The target was the dystroglycan-type cadherin-like domain-containing protein from Criblamydia sequanensis.

Target sequence: MTFPCPAPTSTPIPDLVLPSLGGDPYTYDVSSSFTSPCGQPITFSAVGLPPGSSINPATGLISGTANGSQIWNVTVTATTICGQTSQSFTMDFSSD

Starting nanobody, numbered sequentially along its chain: QVQLQESGGGLVQPGGSLRLSCAASGRTFSDDWASWFRQAPGKEREFVATANWSGERKFYADSVQGRFTVSRDNAKNTVYLQMNSLKPEDTAVYYCAILVLEADGKYRFYWGQGTQVTVSS

Folding the sequences together gives this model.
Amino acid sequence: MTFPCPAPTSTPIPDLVLPSLGGDPYTYDVSSSFTSPCGQPITFSAVGLPPGSSINPATGLISGTANGSQIWNVTVTATTICGQTSQSFTMDFSSD
Amino acid sequence: QVQLQESGGGLVQPGGSLRLSCAASGRTFSDDWASWFRQAPGKEREFVATANWSGERKFYADSVQGRFTVSRDNAKNTVYLQMNSLKPEDTAVYYCAILVLEADGKYRFYWGQGTQVTVSS
């Protein structure tokens, strides 16, 4: 093969609003915002997640509990052997 | 206004099966995620299962993997949870929740009122 495949591409991740004052569990799959153009496996990572929340690196499923009344700025990165791309969004756990 | 109503709960013996239903109303749904959560007495509410609109992406809590199946009948706006090989530890109030992509481009959660499942001999 004379050319490597392109890095992953992305579309905006919708912001999440969870009108809870804390303690409620949640899930949010962000994988649909990312495409591997040549079908390489994507490894997902995230920074800025609420405390107690994590992302599954193989699936892109974010899960945790909605603790605290705060707006969290999250950046998700999709990485393949061909490169990476990132998208940022908010998780709004404030209620009013 | 989105409204969710769970049904199908009840008393069942260990090893038995139940199918929960969650009827959604108030809009036509697309680009949403339908989920089941549960809360046992004295415990925090926990995730059980989720499926996207197409049913192509489904995720389960480890404690129910292989025993529970989430499914959807989108023509009826109804989400199901098939629960097989039930154990006393599955006793809880089961809540339907739907994560809806709203017109402003944000996802929001809506909750049902819950249905009781009791697994006891």

Every structure and binding outcome described here was computed, not measured.

## Candidate 1

K106S came out far behind in the prediction against the starting nanobody, the initial reference. Lys106, in the binder's CDR3, had lain against Asp15 and Val17 on a target strand. With serine, no reliable complex was predicted. Lysine offers a long hydrocarbon stem and a positive tip, which plausibly suited a valine near an aspartate.

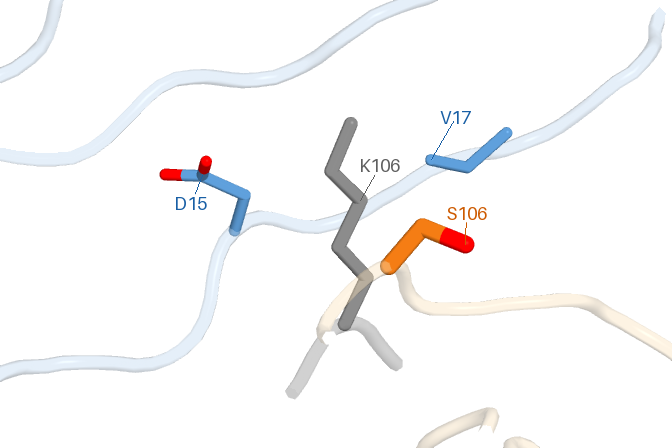
K106S beside target Asp15 and Val17, with the old side chain gray, the new one orange and target residues blue. In every panel, a dashed line is a polar contact in that particular model; the text follows the consensus of the predictions, so the two can differ.

## Candidate 2

R108S+F109L fell far behind the reference in the prediction. In CDR3, Arg108 had rested on target Val17, and Phe109 on target Leu18 and Tyr26. The model could no longer place the binder with confidence. Both substitutions removed packing surface, and their effects could not be separated.

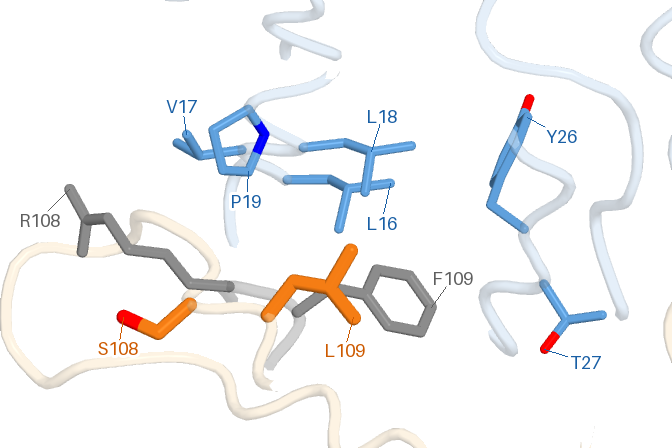
R108S+F109L with target Val17, Leu18 and Tyr26.

## Candidate 3

With L99Q, the prediction put the candidate far behind. Leu99 of CDR3 had packed against the ring of target Tyr28, and the glutamine version had no dependable pose. A polar amide was probably a poor substitute in this hydrophobic contact.

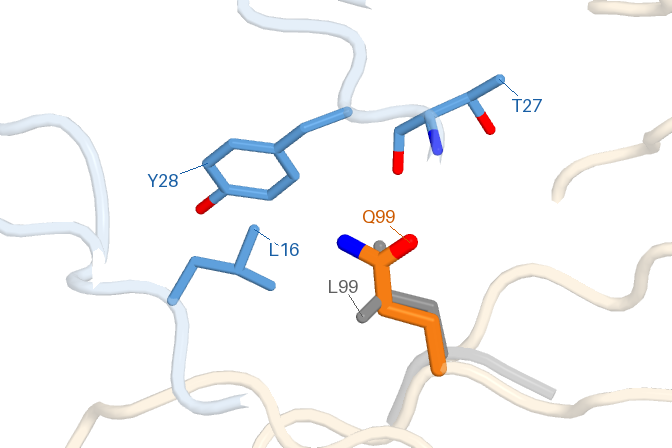
L99Q near target Leu16, Thr27 and Tyr28.

## Candidate 4

G105V+R108E also came out far behind in the prediction, without a convincing complex. In CDR3, Gly105 had only grazed target Pro14 and Asp15, while Arg108 covered Val17. Valine may have restricted the loop's backbone, or glutamate may have been unwelcome on an acidic target.

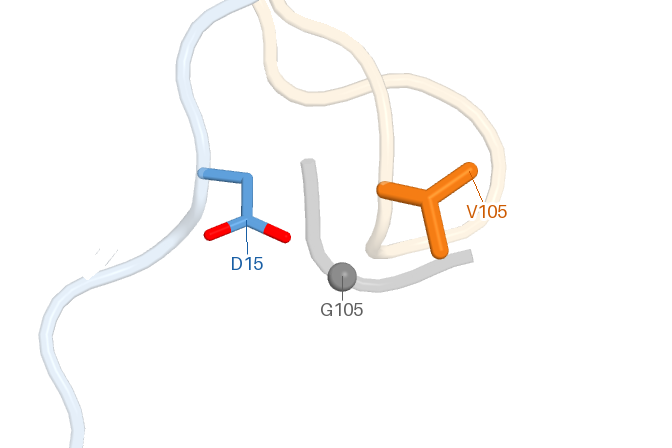
G105V beside target Asp15.

## Candidate 5

R57G+L101F landed far behind in the prediction. Arg57 in CDR2 had formed a salt bridge with target Asp29 and a hydrogen bond to target Ser31, and Leu101 in CDR3 had leaned on target Pro14. No trustworthy pose remained. Glycine could supply neither polar interaction, although the bulkier Phe101 may also have contributed.

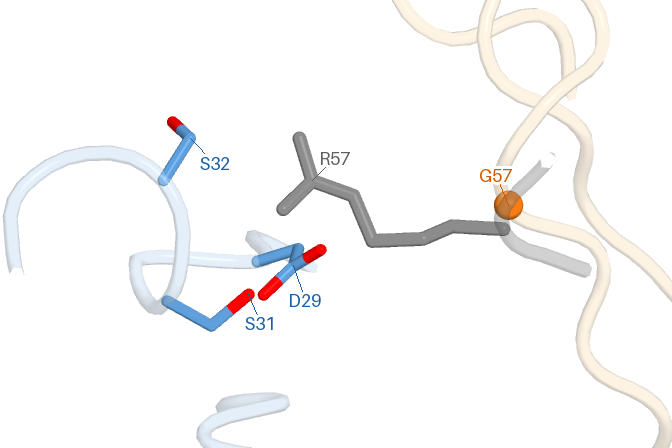
R57G near target Asp29, Ser31 and Ser32.

## Candidate 6

G55K came out ahead in the prediction and became the reference. Gly55 in CDR2 had made no consistent contact, and the lysine only brushed Ser32 in a target helix. Elsewhere, binder Tyr107 gained packing on target Leu16, and binder Phe109 formed a backbone hydrogen bond with target Val17. The light local contact hardly explained the gain; added positive charge or better seating of CDR3 may have helped.

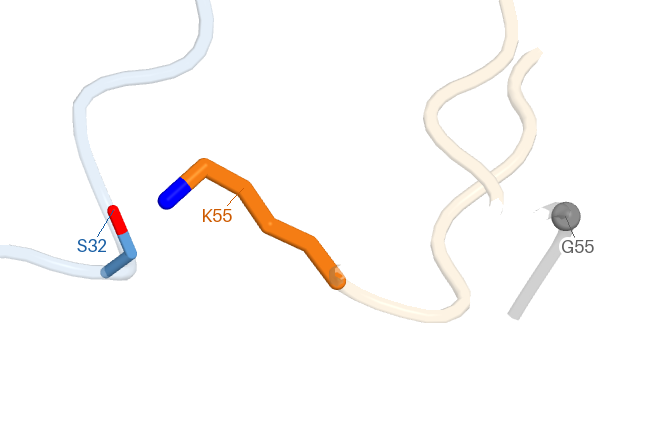
G55K beside target Ser32.

## Candidate 7

L101R was about level with the reference in the prediction and was not kept. Arginine packed on target Pro14 as leucine had. This loop residue of the target apparently accepted either side chain, with no evident benefit from the charge.

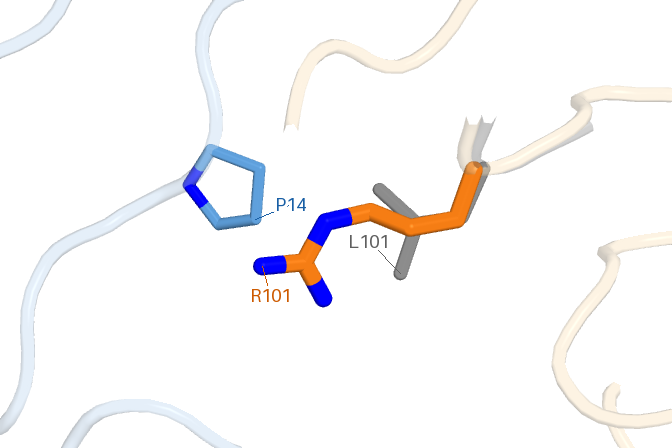
L101R beside target Pro14.

## Candidate 8

The prediction placed T50V+R57N far behind, and the binding mode became uncertain. In CDR2, Thr50 had scarcely reached target Thr27, whereas Arg57 had engaged target Asp29, Ser31 and the backbone of Thr59. Asparagine can form hydrogen bonds but lacks arginine's reach and charge. That made it the likelier cause, though Val50 was not tested alone.

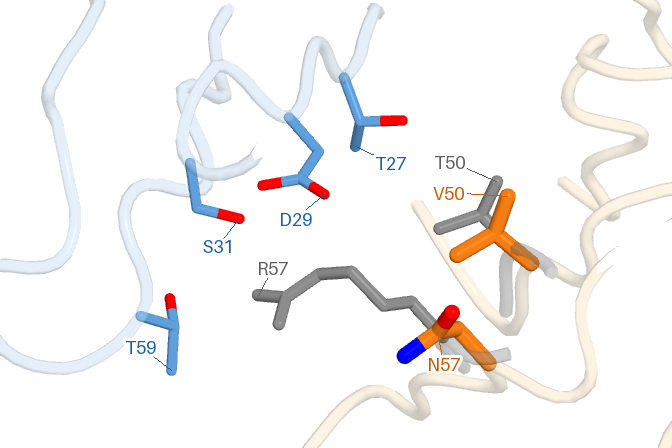
T50V+R57N with target Thr27, Asp29, Ser31 and Thr59.

## Candidate 9

L101R+F109Q came out far ahead in the prediction, and both substitutions entered the reference. Arg101 still rested on target Pro14. Phe109 had packed on target Leu18 and shared a backbone hydrogen bond with Val17; Gln109 kept the packing, lost that bond and made one to the backbone of target Pro25.

Because L101R alone had changed little, the gain most likely came from glutamine. Its amide can donate a hydrogen bond to a backbone carbonyl, which a phenyl ring cannot.

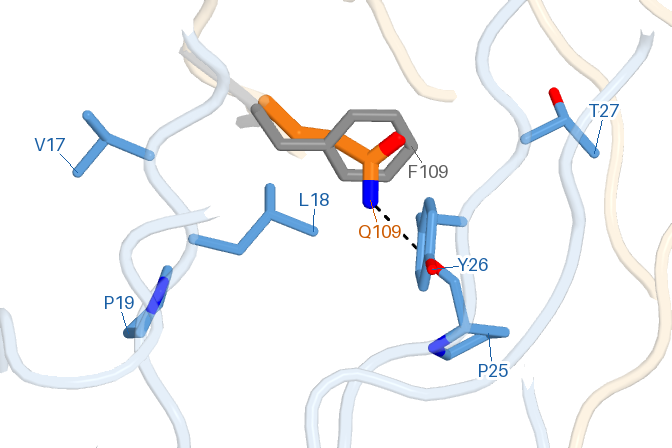
F109Q among target Val17, Leu18, Pro25 and Tyr26.

## Candidate 10

F59P+Y107S dropped far behind in the prediction. Phe59 in CDR2 had covered target Asp29, Thr59 and Leu61, but proline merely skimmed Asp29 and Leu61. In CDR3, Ser107 kept the backbone hydrogen bonds to target Asp15 and Val17 while losing tyrosine's packing on Pro14 and Tyr28. Binder Arg57 gained contact with target Thr59, yet neither this nor the backbone pairing appeared to compensate for the missing rings.

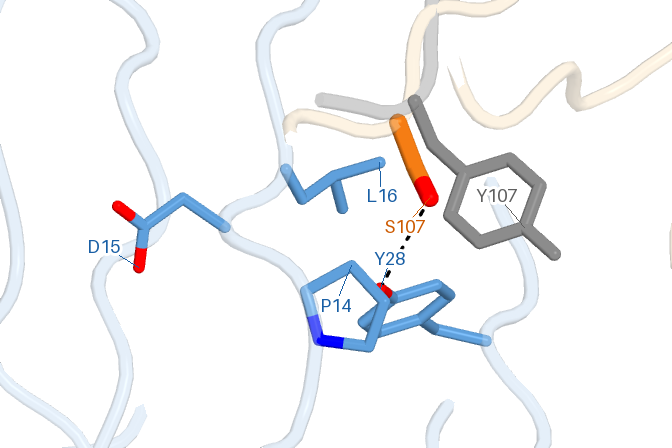
Y107S near target Pro14, Asp15, Leu16 and Tyr28.

## Candidate 11

K58E+R101A finished roughly even in the prediction, so the reference stood. Position 58 in CDR2 made no lasting contact as either lysine or glutamate, and Ala101 gave up arginine's packing on target Pro14. Unless the substitutions offset each other, that packing mattered little.

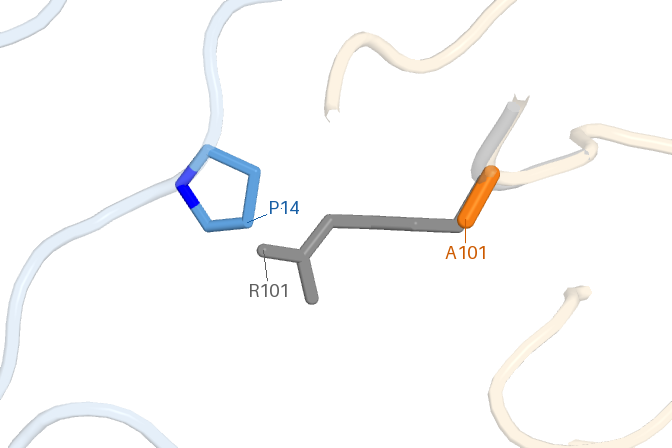
R101A beside target Pro14.

## Candidate 12

L99F came out far behind in the prediction. Where binder Leu99 had fitted against target Tyr28, phenylalanine gave no credible complex. Since both a polar residue and a larger hydrophobic one had now done poorly, this site seemed to select for shape as well as hydrophobicity.

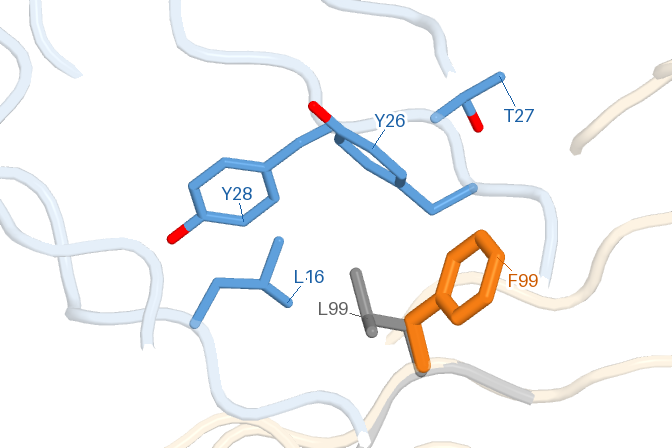
L99F near target Leu16, Tyr26, Thr27 and Tyr28.

## Candidate 13

S30G+Y107F moved ahead in the prediction and was carried forward as the reference. Position 30 in CDR1 had no stable target contact before or after. Phe107 preserved tyrosine's packing on target Pro14 and Tyr28 and its backbone bonds to Asp15 and Val17, so the hydroxyl looked dispensable. Binder Arg57 added packing on target Asp29 and a hydrogen bond to the Thr59 backbone. The contacts did not reveal which substitution helped.

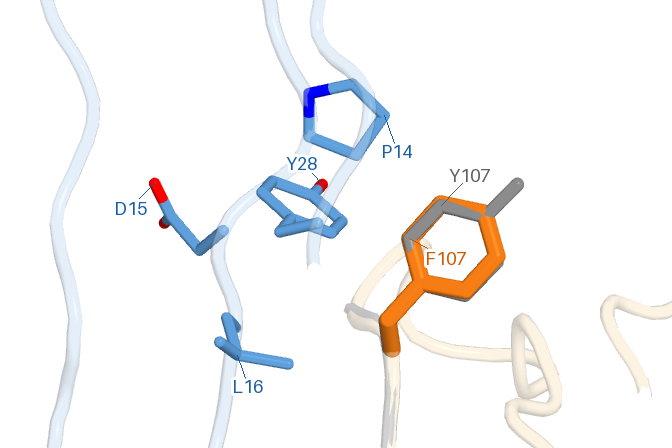
Y107F near target Pro14, Asp15, Leu16 and Tyr28.

## Candidate 14

For K55R+R101Y, the predicted result was far behind the reference. Arg55 packed on and hydrogen-bonded to target Ser32, which lysine had only brushed. Tyr101 retained arginine's contact with target Pro14, and binder Gln109 regained packing on target Leu18, which had lapsed in the reference. These contacts did not account for the loss: a richer interface need not be predicted to bind better.

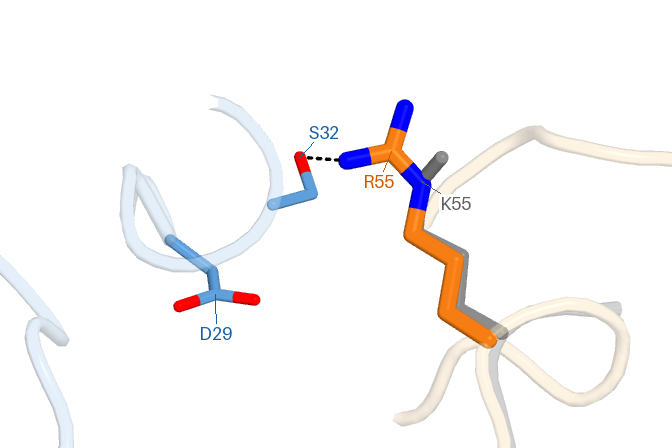
K55R beside target Asp29 and Ser32.

## Candidate 15

F107Y+R108S ended far behind in the prediction. The binder shifted, and neither position held its contacts along the target's Pro14 to Val17 stretch or with Tyr28. Binder Arg101 also left Pro14, and Arg57 lost its bond to the target Thr59 backbone. Tyrosine had fitted at 107 in earlier references, so suspicion fell mainly on removing Arg108 from Val17.

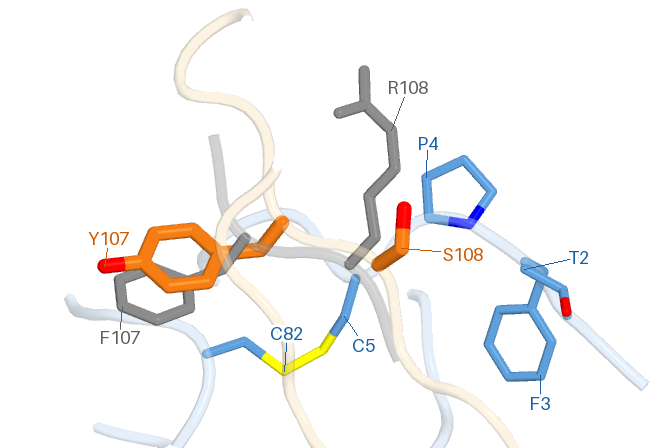
F107Y+R108S with target Thr2, Phe3, Pro4, Cys5 and Cys82.

## Candidate 16

L99A+F107Y came out far behind in the prediction. Tyr107 reproduced the contacts of phenylalanine, but Ala99 no longer reached target Tyr28 as leucine had. Binder Arg57 lost its packing on target Asp29, and Gln109 traded its bond to the Pro25 backbone for packing on Leu18. A gap left by the small alanine was the likelier explanation, though the restored hydroxyl may have added to the cost.

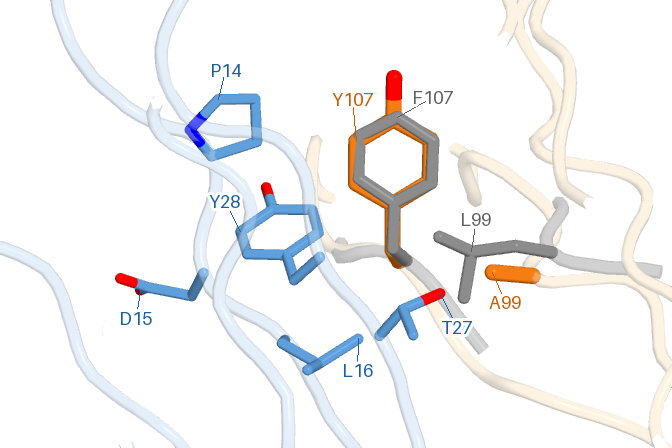
L99A+F107Y with target Pro14, Asp15, Leu16, Thr27 and Tyr28.

## Candidate 17

R57H left the design far behind in the prediction. Histidine hydrogen-bonded to target Asp29, but arginine's salt bridge and packing there were gone, along with its bonds to Ser31 and the Thr59 backbone. Renewed packing of binder Gln109 on target Leu18 did not make up the difference. This lone substitution suggested that the site needed arginine's length and charge, as histidine is shorter and mostly neutral.

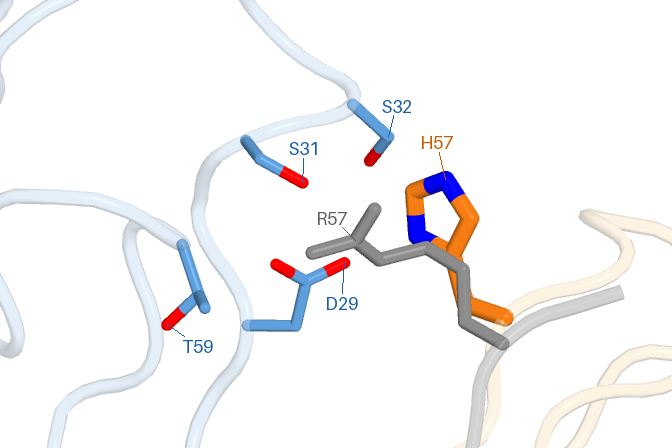
R57H near target Asp29, Ser31, Ser32 and Thr59.

## Candidate 18

In the prediction, S35L+K106D trailed far behind and had no well-defined pose. Ser35 in CDR1 had lightly touched target Thr27, and Lys106 had lain across target Asp15 and Val17. Aspartate shortened the side chain and brought like charge toward Asp15. Losing lysine had been costly before, but crowding by Leu35 could not be excluded.

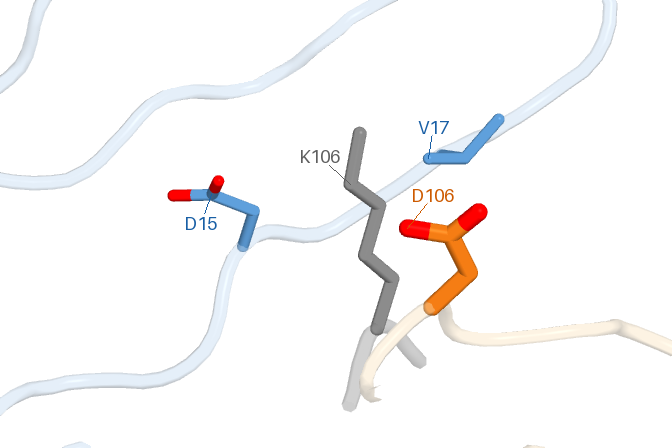
K106D beside target Asp15 and Val17.

## Candidate 19

R57T+L99N came out far behind in the prediction, with no reliable placement of the binder. It replaced both the arginine that bridged to target Asp29 and the leucine that packed on target Tyr28 with short polar residues. Given the earlier single substitutions at these positions, either might have been enough.

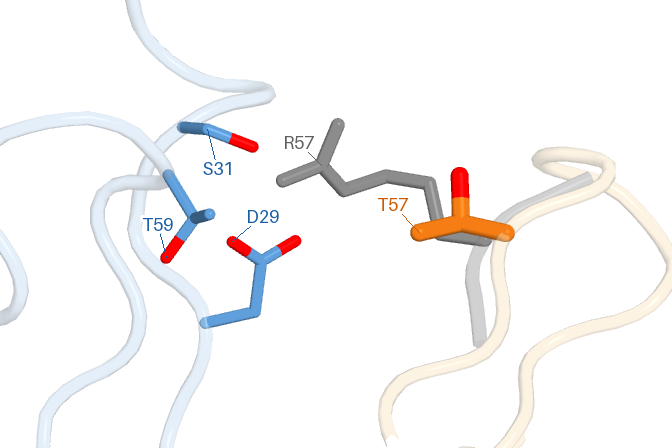
R57T near target Asp29, Ser31 and Thr59.

## The resulting design

Candidate 13 was the best design overall, carrying S30G+G55K+L101R+Y107F+F109Q. It came out far ahead of the starting nanobody in the prediction, and its interface was modelled with confidence.

Final sequence: QVQLQESGGGLVQPGGSLRLSCAASGRTFGDDWASWFRQAPGKEREFVATANWSKERKFYADSVQGRFTVSRDNAKNTVYLQMNSLKPEDTAVYYCAILVREADGKFRQYWGQGTQVTVSS

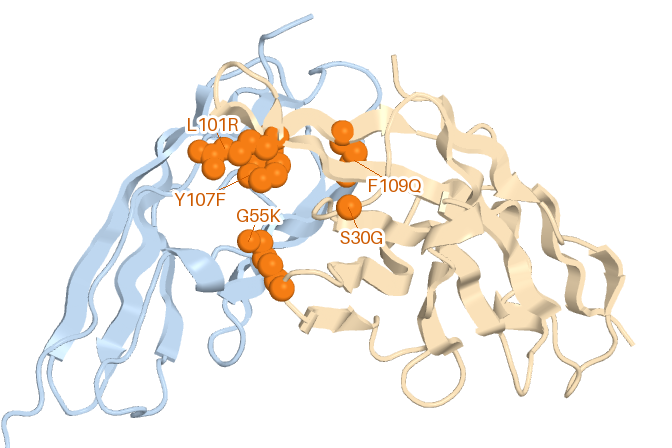
The final complex, with the target pale blue, the binder pale orange and side chains that differ from the start as orange spheres.

## What the target wanted from a binder

Along the target strand from Asp15 to Leu18, the predictions favored a CDR3 that paired backbone to backbone through position 107 and laid an aromatic ring from that position on Pro14 and Tyr28. Long, positive side chains suited the flanks, with Lys106 over Asp15 and Val17 and probably Arg108 over Val17. Target Tyr28 was best matched by leucine at binder position 99, and the Pro25 backbone by glutamine at 109.

Around target Asp29, the predictions favored arginine at binder position 57, which also reached Ser31 and the Thr59 backbone. Binder Phe59 covered the adjoining surface, and Lys55 helped despite little direct contact. Binder Trp33 packed on Asp29, while framework Phe37, Arg45, Phe47 and Trp111 lined the target from Asp24 to Thr27; these five were never varied.

The predictions argued against replacing Arg57, making position 99 smaller, larger or polar, shortening or acidifying 106 and 108, and removing the rings at 59 and 107 together. Positions 58 and 101 looked more permissive, although aromatic residues at 101 appeared only in candidates that fell behind.